# Side-chain substitutions in a minibinder for an SSU processome component

The target is a component of the small subunit (SSU) processome, possibly a single domain of it.

Target sequence: MRKLRYHEYKLLKKDNLYEWRRENHHRAYRVVRRYYLPTPELYHTYNQFVGKVTALVSRLKALDESHPVRVDRTAKLLNKLYELGVINTKTGLDACANVTVSALCRRRLPTVLVRNKFVERLSDAVALIKAGHVRIGPQVVRDPNLLVTRSMEDLITWADDSKIREIVERYRGE

Starting 67-residue binder: MEKEKEKKKKKIKLIILYQKILFKAIKNGDDDDIEAFLILQLTPEDLEKYGIKSAEDLKEVAKKLNQ

This is the structural model for those sequences.
Amino acid sequence: MRKLRYHEYKLLKKDNLYEWRRENHHRAYRVVRRYYLPTPELYHTYNQFVGKVTALVSRLKALDESHPVRVDRTAKLLNKLYELGVINTKTGLDACANVTVSALCRRRLPTVLVRNKFVERLSDAVALIKAGHVRIGPQVVRDPNLLVTRSMEDLITWADDSKIREIVERYRGE
Amino acid sequence: MEKEKEKKKKKIKLIILYQKILFKAIKNGDDDDIEAFLILQLTPEDLEKYGIKSAEDLKEVAKKLNQ
């Protein structure tokens, strides 16, 4: 596309569509790098989740505040988002403004492991999870994409405390 | 293994399964806001209650509950 390089670049830049596509690419890449996501596809899935929450909030706000469906479904939505840890209050639908892709990424198991000082690096956290060295309560978890709920966060521990130093050294000494 | 540990393990497995099914349903682009809202309301325990094993099962149950 040699003839496309300069002239067609100018046309795309005039249209603003080029800027929109470039911004979306940079945002997804920045999030993937920051939170060590496996693919940009997961960023887009999280963004779709945020979009659906935002749309549901808008529909609930269109109902009267005393409407039985609004009261019931608002409570259920807020309870779910709060238990997931993506919102810090359950006061009302305005709390859902804090539901963002970054809020979801902060609830990922590797991110929680680093924040709670189980490991220093996200890449190490992902590798240890995949190898089956992390458990939540009695359940070993091998999926680094798990979102840690508030009730699960205190239950995170190493799968075998007596061997944890050997396992970590062996894994890192590759 | 104690019965209490097995109950906790089952509960955590249901939460893990629920998240996988939820995000699969979100990714599949179902734009019916009412159905999406019902899907978001379902709990991990509802997976067992209604025999939900996939995003398609979740969608079917949400549709029936909306009737």

The site has two parts. Target helices present Thr45, Tyr46, Phe49 and Leu56 alongside the basic residues Lys52, Arg59, Arg73, Lys76 and Lys80, while a neighbouring stretch supplies Pro138, Gln139, Leu147 and Met152. The binder's helix 1 spans both parts; helix 2 and the following loop face the target helices.

All structures and binding effects here, however plausible, are predictions rather than measurements. Each variant is built on the best design so far, initially the starting binder, and is discarded unless stated otherwise.

## Helix 1 and the loop after helix 2

The first variant combines p.Ile26Trp and p.Leu40Gln. Relative to the starting binder, its predicted interaction is much weaker. Binder Ile26 originally rests against target Gln48 and Phe49, and binder Leu40 against target Leu56. Tryptophan may crowd the first site and glutamine may suit the second poorly, but the variant cannot be placed reliably enough to tell.

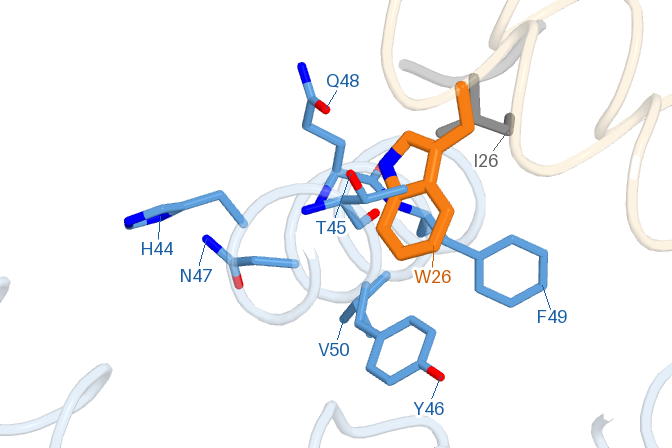
p.Ile26Trp laid onto the earlier pose near target Thr45, Gln48 and Phe49, with the old side chain gray, the new one orange and target residues blue. Each close-up shows one of several predicted models, with close polar atoms joined by dashes; a bond that most other predictions lack is treated as absent in the text.

With p.Lys5Leu, p.Lys13Gly, p.Asp31Glu and p.Leu40Glu, modelled binding moves sharply downward. The binder shifts. Its Glu31 preserves the salt bridge to target Lys52, but Gly13 loses target Gln139 and Glu40 loses target Leu56. Glycine may also destabilize helix 1.

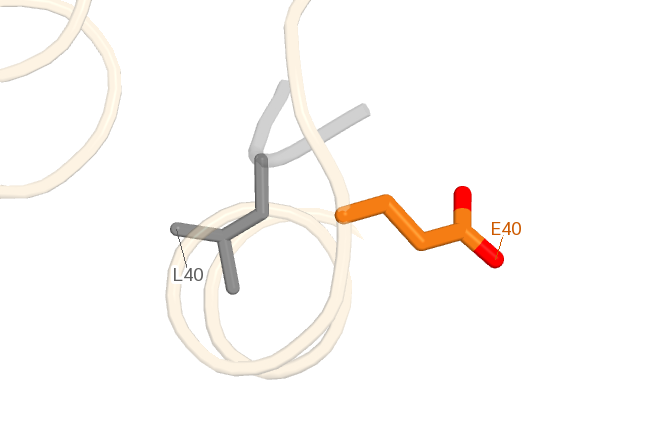
p.Leu40Glu, with the old binder laid onto the new pose and no target residue close enough to draw.

Should the binder carry p.Lys8Asn, p.Lys9Tyr, p.Gln19Met and p.Lys27His, its affinity is expected to fall steeply. Binder Gln19 hydrogen-bonds to the backbone of target Leu147; methionine lacks the necessary amide and lies against target Leu84 and Thr149 instead. Binder Asn8 also loses target Pro138, and His27 trades a salt bridge with target Glu41 for a hydrogen bond to target Thr45.

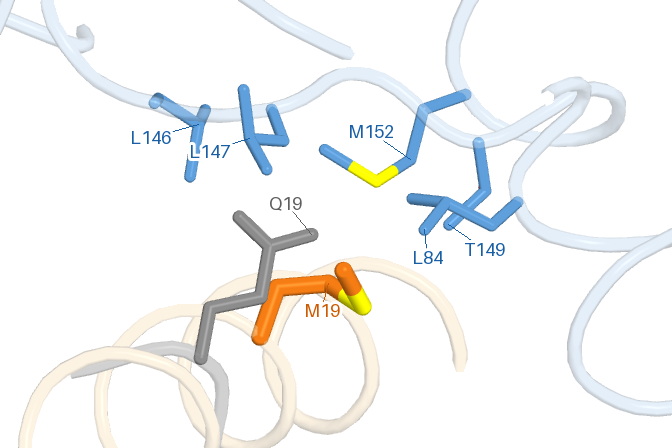
p.Gln19Met among target Leu84, Leu147, Thr149 and Met152.

Together, p.Phe37Ser and p.Leu42Pro make the predicted interaction much weaker. Serine cannot replace the binder's aromatic contact with target Leu56, Leu60 and Arg73. Binder position 42 also loses its backbone hydrogen bond to target Lys80, so either loss could matter.

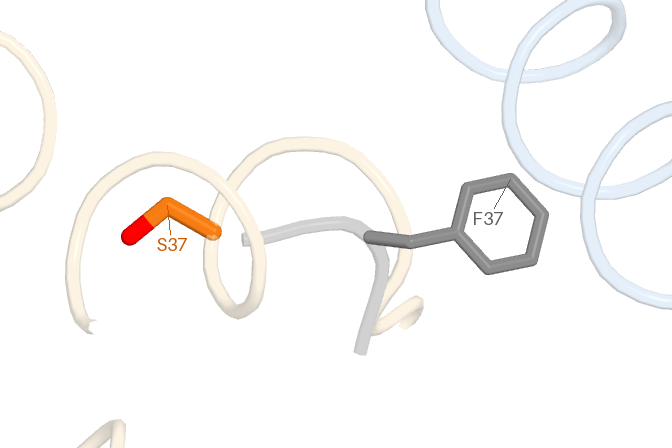
p.Phe37Ser, with the old binder laid onto the new pose and no target residue near enough to show.

After p.Lys5Trp, p.Leu22Ile, p.Asp30Trp and p.Leu40Phe, computed binding moves neither up nor down appreciably. Binder Phe40 reaches beyond target Leu56 to Phe49, Lys52, Val53 and Leu77, but the backbone hydrogen bond to target Lys80 disappears. The broader packing may only offset that loss.

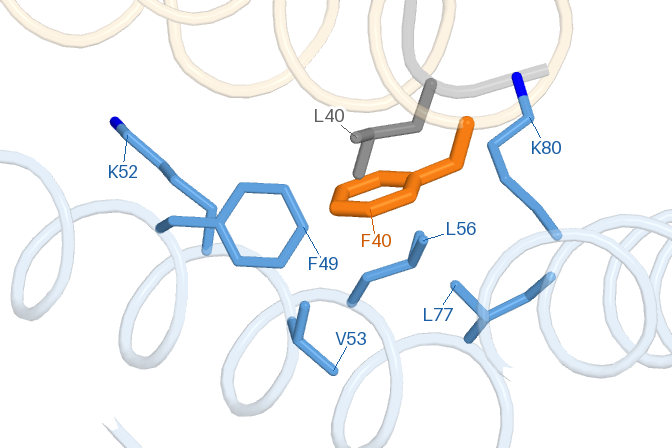
p.Leu40Phe beside target Phe49, Val53, Leu56 and Leu77.

## Helix 2 and the target's helical face

Should the binder carry p.Ile21Ala and p.Ile39Phe, its predicted affinity will rise. Neither isoleucine makes steady contact with the target, nor does Ala21. Binder Phe39, however, settles against target Leu56, Arg73 and Lys76 as the pose shifts. A ring suits the hydrocarbon stems of these basic residues and is the likelier contributor, although neither substitution is tested alone. Both are carried forward in what is now the best design so far.

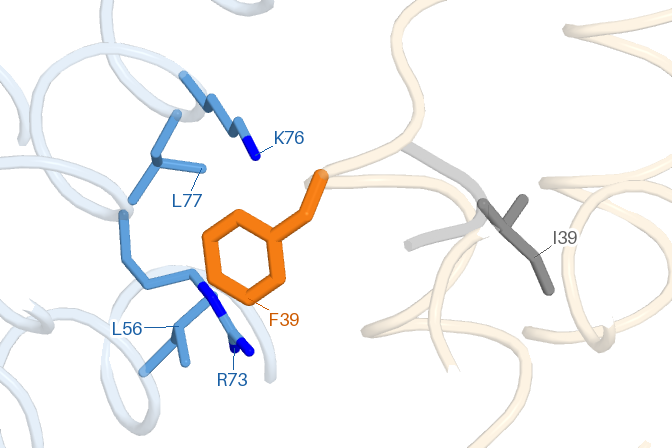
p.Ile39Phe near target Leu56, Arg73 and Lys76, with the old binder laid onto the new pose.

Relative to this design, p.Lys5Trp and p.Glu35Ile weaken the modelled interaction. Binder Glu35 lies against target Leu56 and forms a salt bridge with target Arg59. Isoleucine gives up both, meeting target Lys52 in a shifted pose. Closer contact between binder Trp5 and target Pro138 apparently does not compensate.

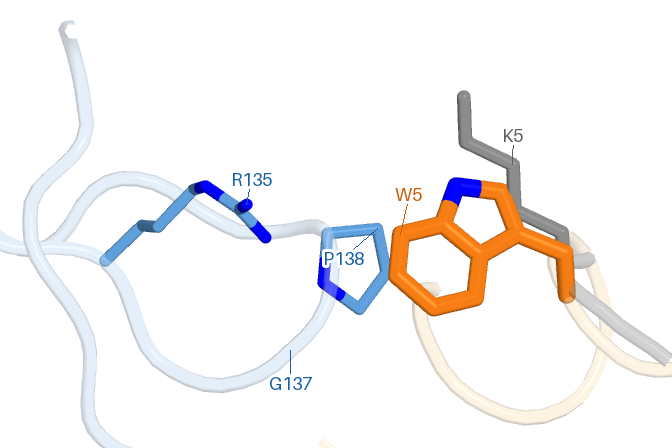
p.Lys5Trp near target Arg135, Gly137 and Pro138.

With p.Lys9Trp and p.Leu38Phe, computed binding stays about level. Binder Phe38 extends from target Phe49 to Val53, Leu56 and Leu77, while Trp9 remains on target Pro138. Binder Ile12 exchanges partners and Lys8 loses target Pro138, perhaps cancelling any benefit.

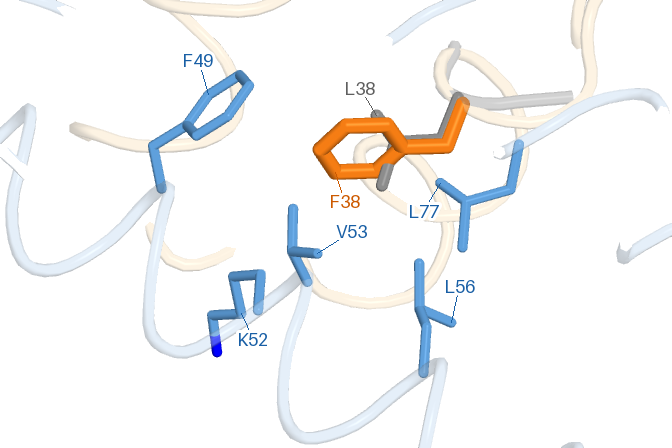
p.Leu38Phe among target Phe49, Val53, Leu56 and Leu77.

Given p.Tyr18Phe, p.Phe23His, p.Glu35Arg and p.Phe39Met, affinity is expected to fall a long way. Binder Phe18 stays against target Lys80, but His23 abandons phenylalanine's contacts with target Thr45, Tyr46 and Leu147. Binder Arg35 brings a like charge near target Arg59, and Met39 loses target Leu56 and Lys76. Repulsion and lost packing may both contribute.

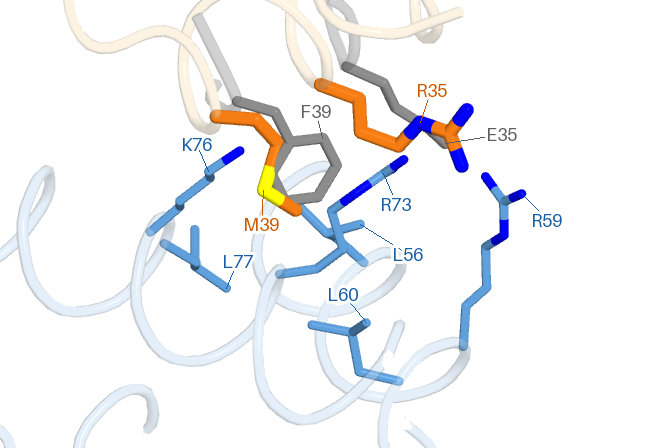
p.Phe39Met and p.Glu35Arg near target Leu56, Arg59, Arg73 and Leu77.

The pair p.Tyr18Glu and p.Phe39Tyr leaves the predicted interaction about as strong as before. Binder Glu18 replaces packing against target Lys80 with a salt bridge. Binder Tyr39 keeps phenylalanine's partners, suggesting that the site has room for a hydroxyl group.

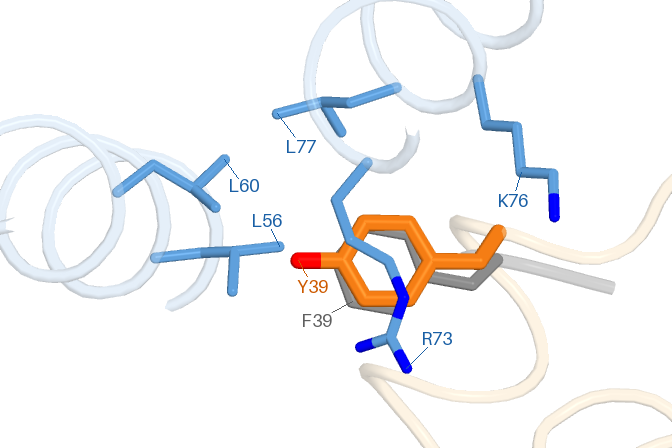
p.Phe39Tyr beside target Leu56, Arg73 and Lys76.

After p.Lys27Ile and p.Glu35Asp, modelled binding hardly moves. Either residue at binder position 27 only grazes target Thr45. The shorter Asp35 still pairs with target Arg59, and binder Leu38 picks up the contact it loses with target Leu56.

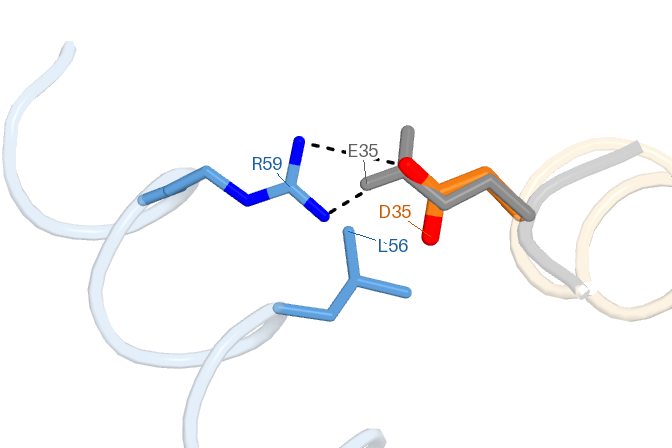
p.Glu35Asp with target Leu56 and Arg59.

## The middle of helix 1 and the charged positions

Should the binder carry p.Lys11Pro, p.Gln19Asp, p.Leu22Phe and p.Phe37Met, its predicted affinity will drop greatly. No dependable pose emerges, so the new contacts are unknown. Proline may disrupt helix 1, aspartate lacks the amide that binder Gln19 offers target Leu147, and phenylalanine adds bulk where binder Leu22 meets target Phe49.

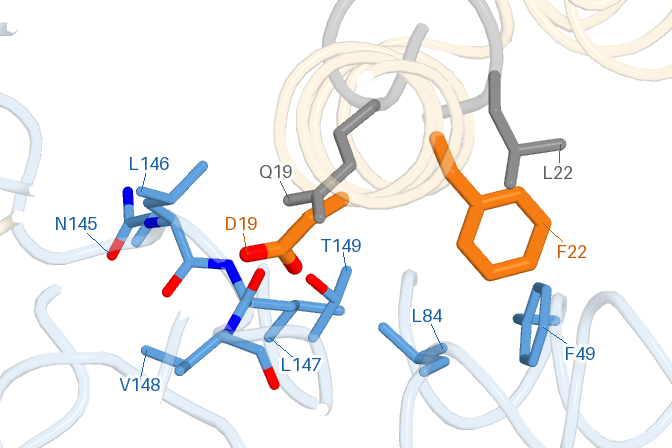
p.Gln19Asp and p.Leu22Phe laid onto the earlier pose near target Phe49 and Leu147.

Relative to the best design so far, p.Lys5Glu, p.Lys11Arg, p.Glu35Tyr and p.Leu40Tyr make the computed interaction weaker. Binder positions 5 and 11 contribute little contact, and Tyr40 retains the backbone hydrogen bond to target Lys80. Binder Tyr35 keeps target Leu56 and exchanges the salt bridge with target Arg59 for a hydrogen bond. These modest changes do not clearly explain the decline.

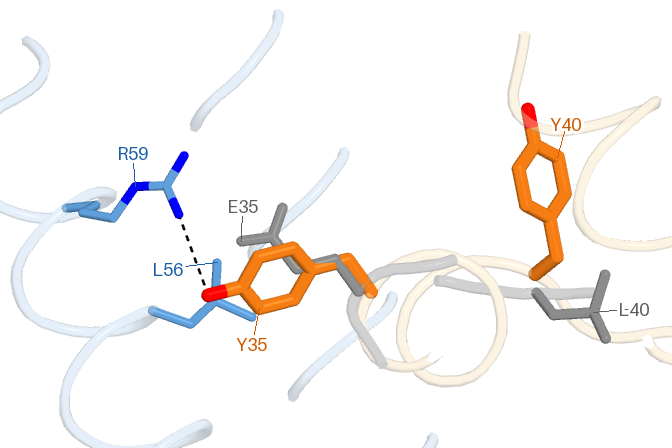
p.Glu35Tyr and p.Leu40Tyr, shown with target Leu56 and Arg59.

With p.Lys8Glu, p.Gln19Glu, p.Phe23Trp and p.Glu35Asp, predicted binding moves far downward. The binder's placement is too uncertain to assign contacts. Since its Asp35 is tolerated in an earlier variant, suspicion falls elsewhere: charged Glu19 cannot donate a hydrogen bond to the backbone of target Leu147, and Trp23 may overfill phenylalanine's site.

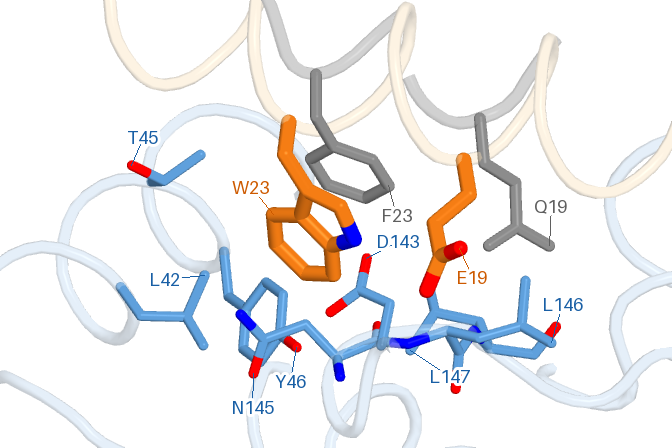
p.Phe23Trp and p.Gln19Glu laid onto the earlier pose near target Thr45, Tyr46 and Leu147.

Given p.Phe23Leu and p.Leu38Arg, expected affinity falls markedly. Binder Leu23 keeps target Thr45 but loses target Tyr46 and Leu147. Binder Arg38 loses leucine's contact with target Phe49, and the salt bridge to target Arg59 also goes. A positive charge probably suits this hydrophobic patch, bordered by basic residues, poorly.

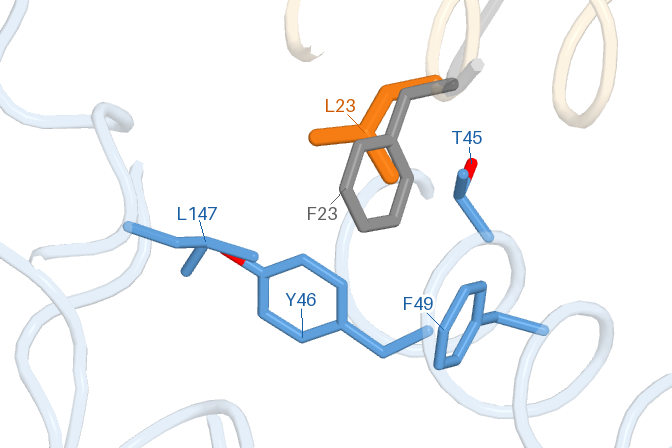
p.Phe23Leu among target Thr45, Tyr46, Phe49 and Leu147.

## The flanks of the helix 1 contact

Together, p.Ile15Ser and p.Glu35Gln make the modelled interaction neither clearly stronger nor weaker. Binder Ser15 only brushes target Met152, where isoleucine packs. Binder Gln35 keeps target Leu56 and hydrogen-bonds to target Arg59, which suggests that a full salt bridge is dispensable.

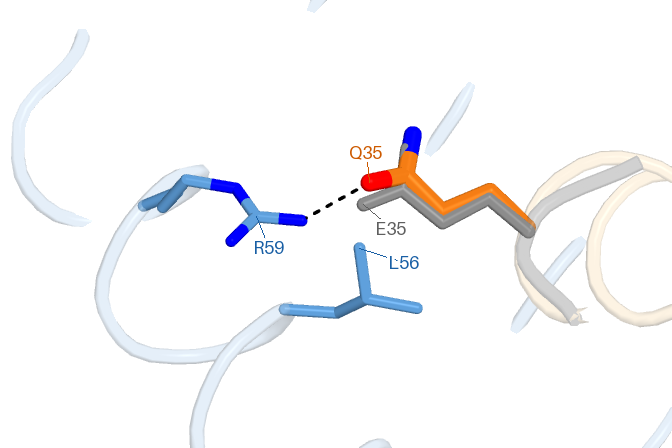
p.Glu35Gln beside target Leu56 and Arg59.

After p.Lys9Leu, p.Ile15Val, p.Ile16Met and p.Ile26Asn, computed binding stays much the same. Binder Leu9 and Val15 retain target Pro138 and Met152, respectively, while Met16 remains peripheral. Binder Asn26 still touches target Phe49 and hydrogen-bonds to the backbone at target Thr45 and Phe49, possibly making up for lost packing.

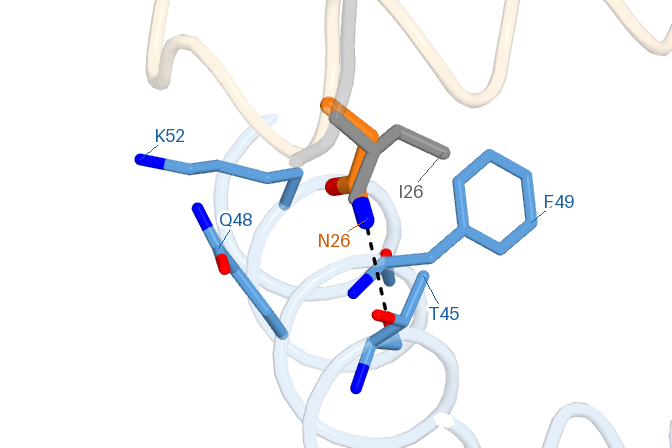
p.Ile26Asn near target Thr45, Gln48 and Phe49.

Should the binder carry p.Lys8Glu, p.Tyr18Phe, p.Ile26Val and p.Phe37Leu, its affinity is predicted to rise. The contacts do not explain this, since the partners are unchanged: binder Glu8 meets target Pro138 and Leu155, Val26 meets target Thr45, Gln48 and Phe49, Phe18 rests on target Lys80, and Leu37 grazes it. Glu8 and Phe18 each also appear in a much weaker-predicted variant, so none can be credited alone. All four substitutions are retained.

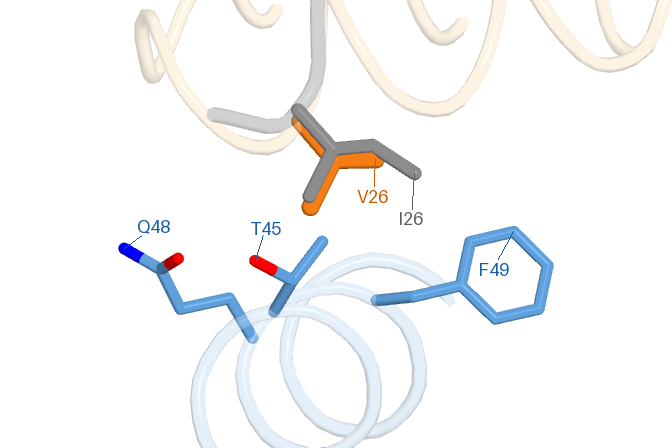
p.Ile26Val against target Thr45, Gln48 and Phe49.

## The resulting interface

The best design overall carries p.Lys8Glu, p.Tyr18Phe, p.Ile21Ala, p.Ile26Val, p.Phe37Leu and p.Ile39Phe. Its interface is modelled with confidence, and its predicted binding is far stronger than the starting binder's.

Final sequence: MEKEKEKEKKKIKLIILFQKALFKAVKNGDDDDIEALLFLQLTPEDLEKYGIKSAEDLKEVAKKLNQ

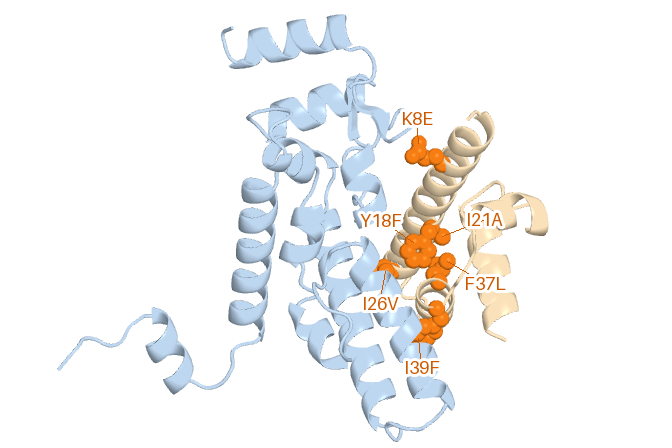
The final complex, with the target pale blue, the binder pale orange and side chains that differ from the start as orange spheres.

Because substitutions always come in groups, the target's preferences are inferences. On helix 1, the predictions favor binder Gln19 for its hydrogen bond to the backbone of target Leu147, and binder Phe23 for its fit among target Thr45, Tyr46, Phe49 and Leu147. Every variant replacing either fares much worse. Binder position 26 appears to suit a compact side chain such as valine, isoleucine or asparagine.

On helix 2, they favor phenylalanine or tyrosine at binder position 39, against target Leu56, Arg73 and Lys76, and leucine or phenylalanine at position 38, against target Phe49. Glutamate, aspartate or glutamine at binder position 35 complements target Arg59. The final model also keeps binder Asp31 paired with target Lys52, and the backbone of binder Leu40 bonded to target Lys80.

The predictions argue against arginine at binder positions 35 and 38, tryptophan at 26, and glycine or proline within helix 1. Adding bulk near target Pro138 brings no evident gain.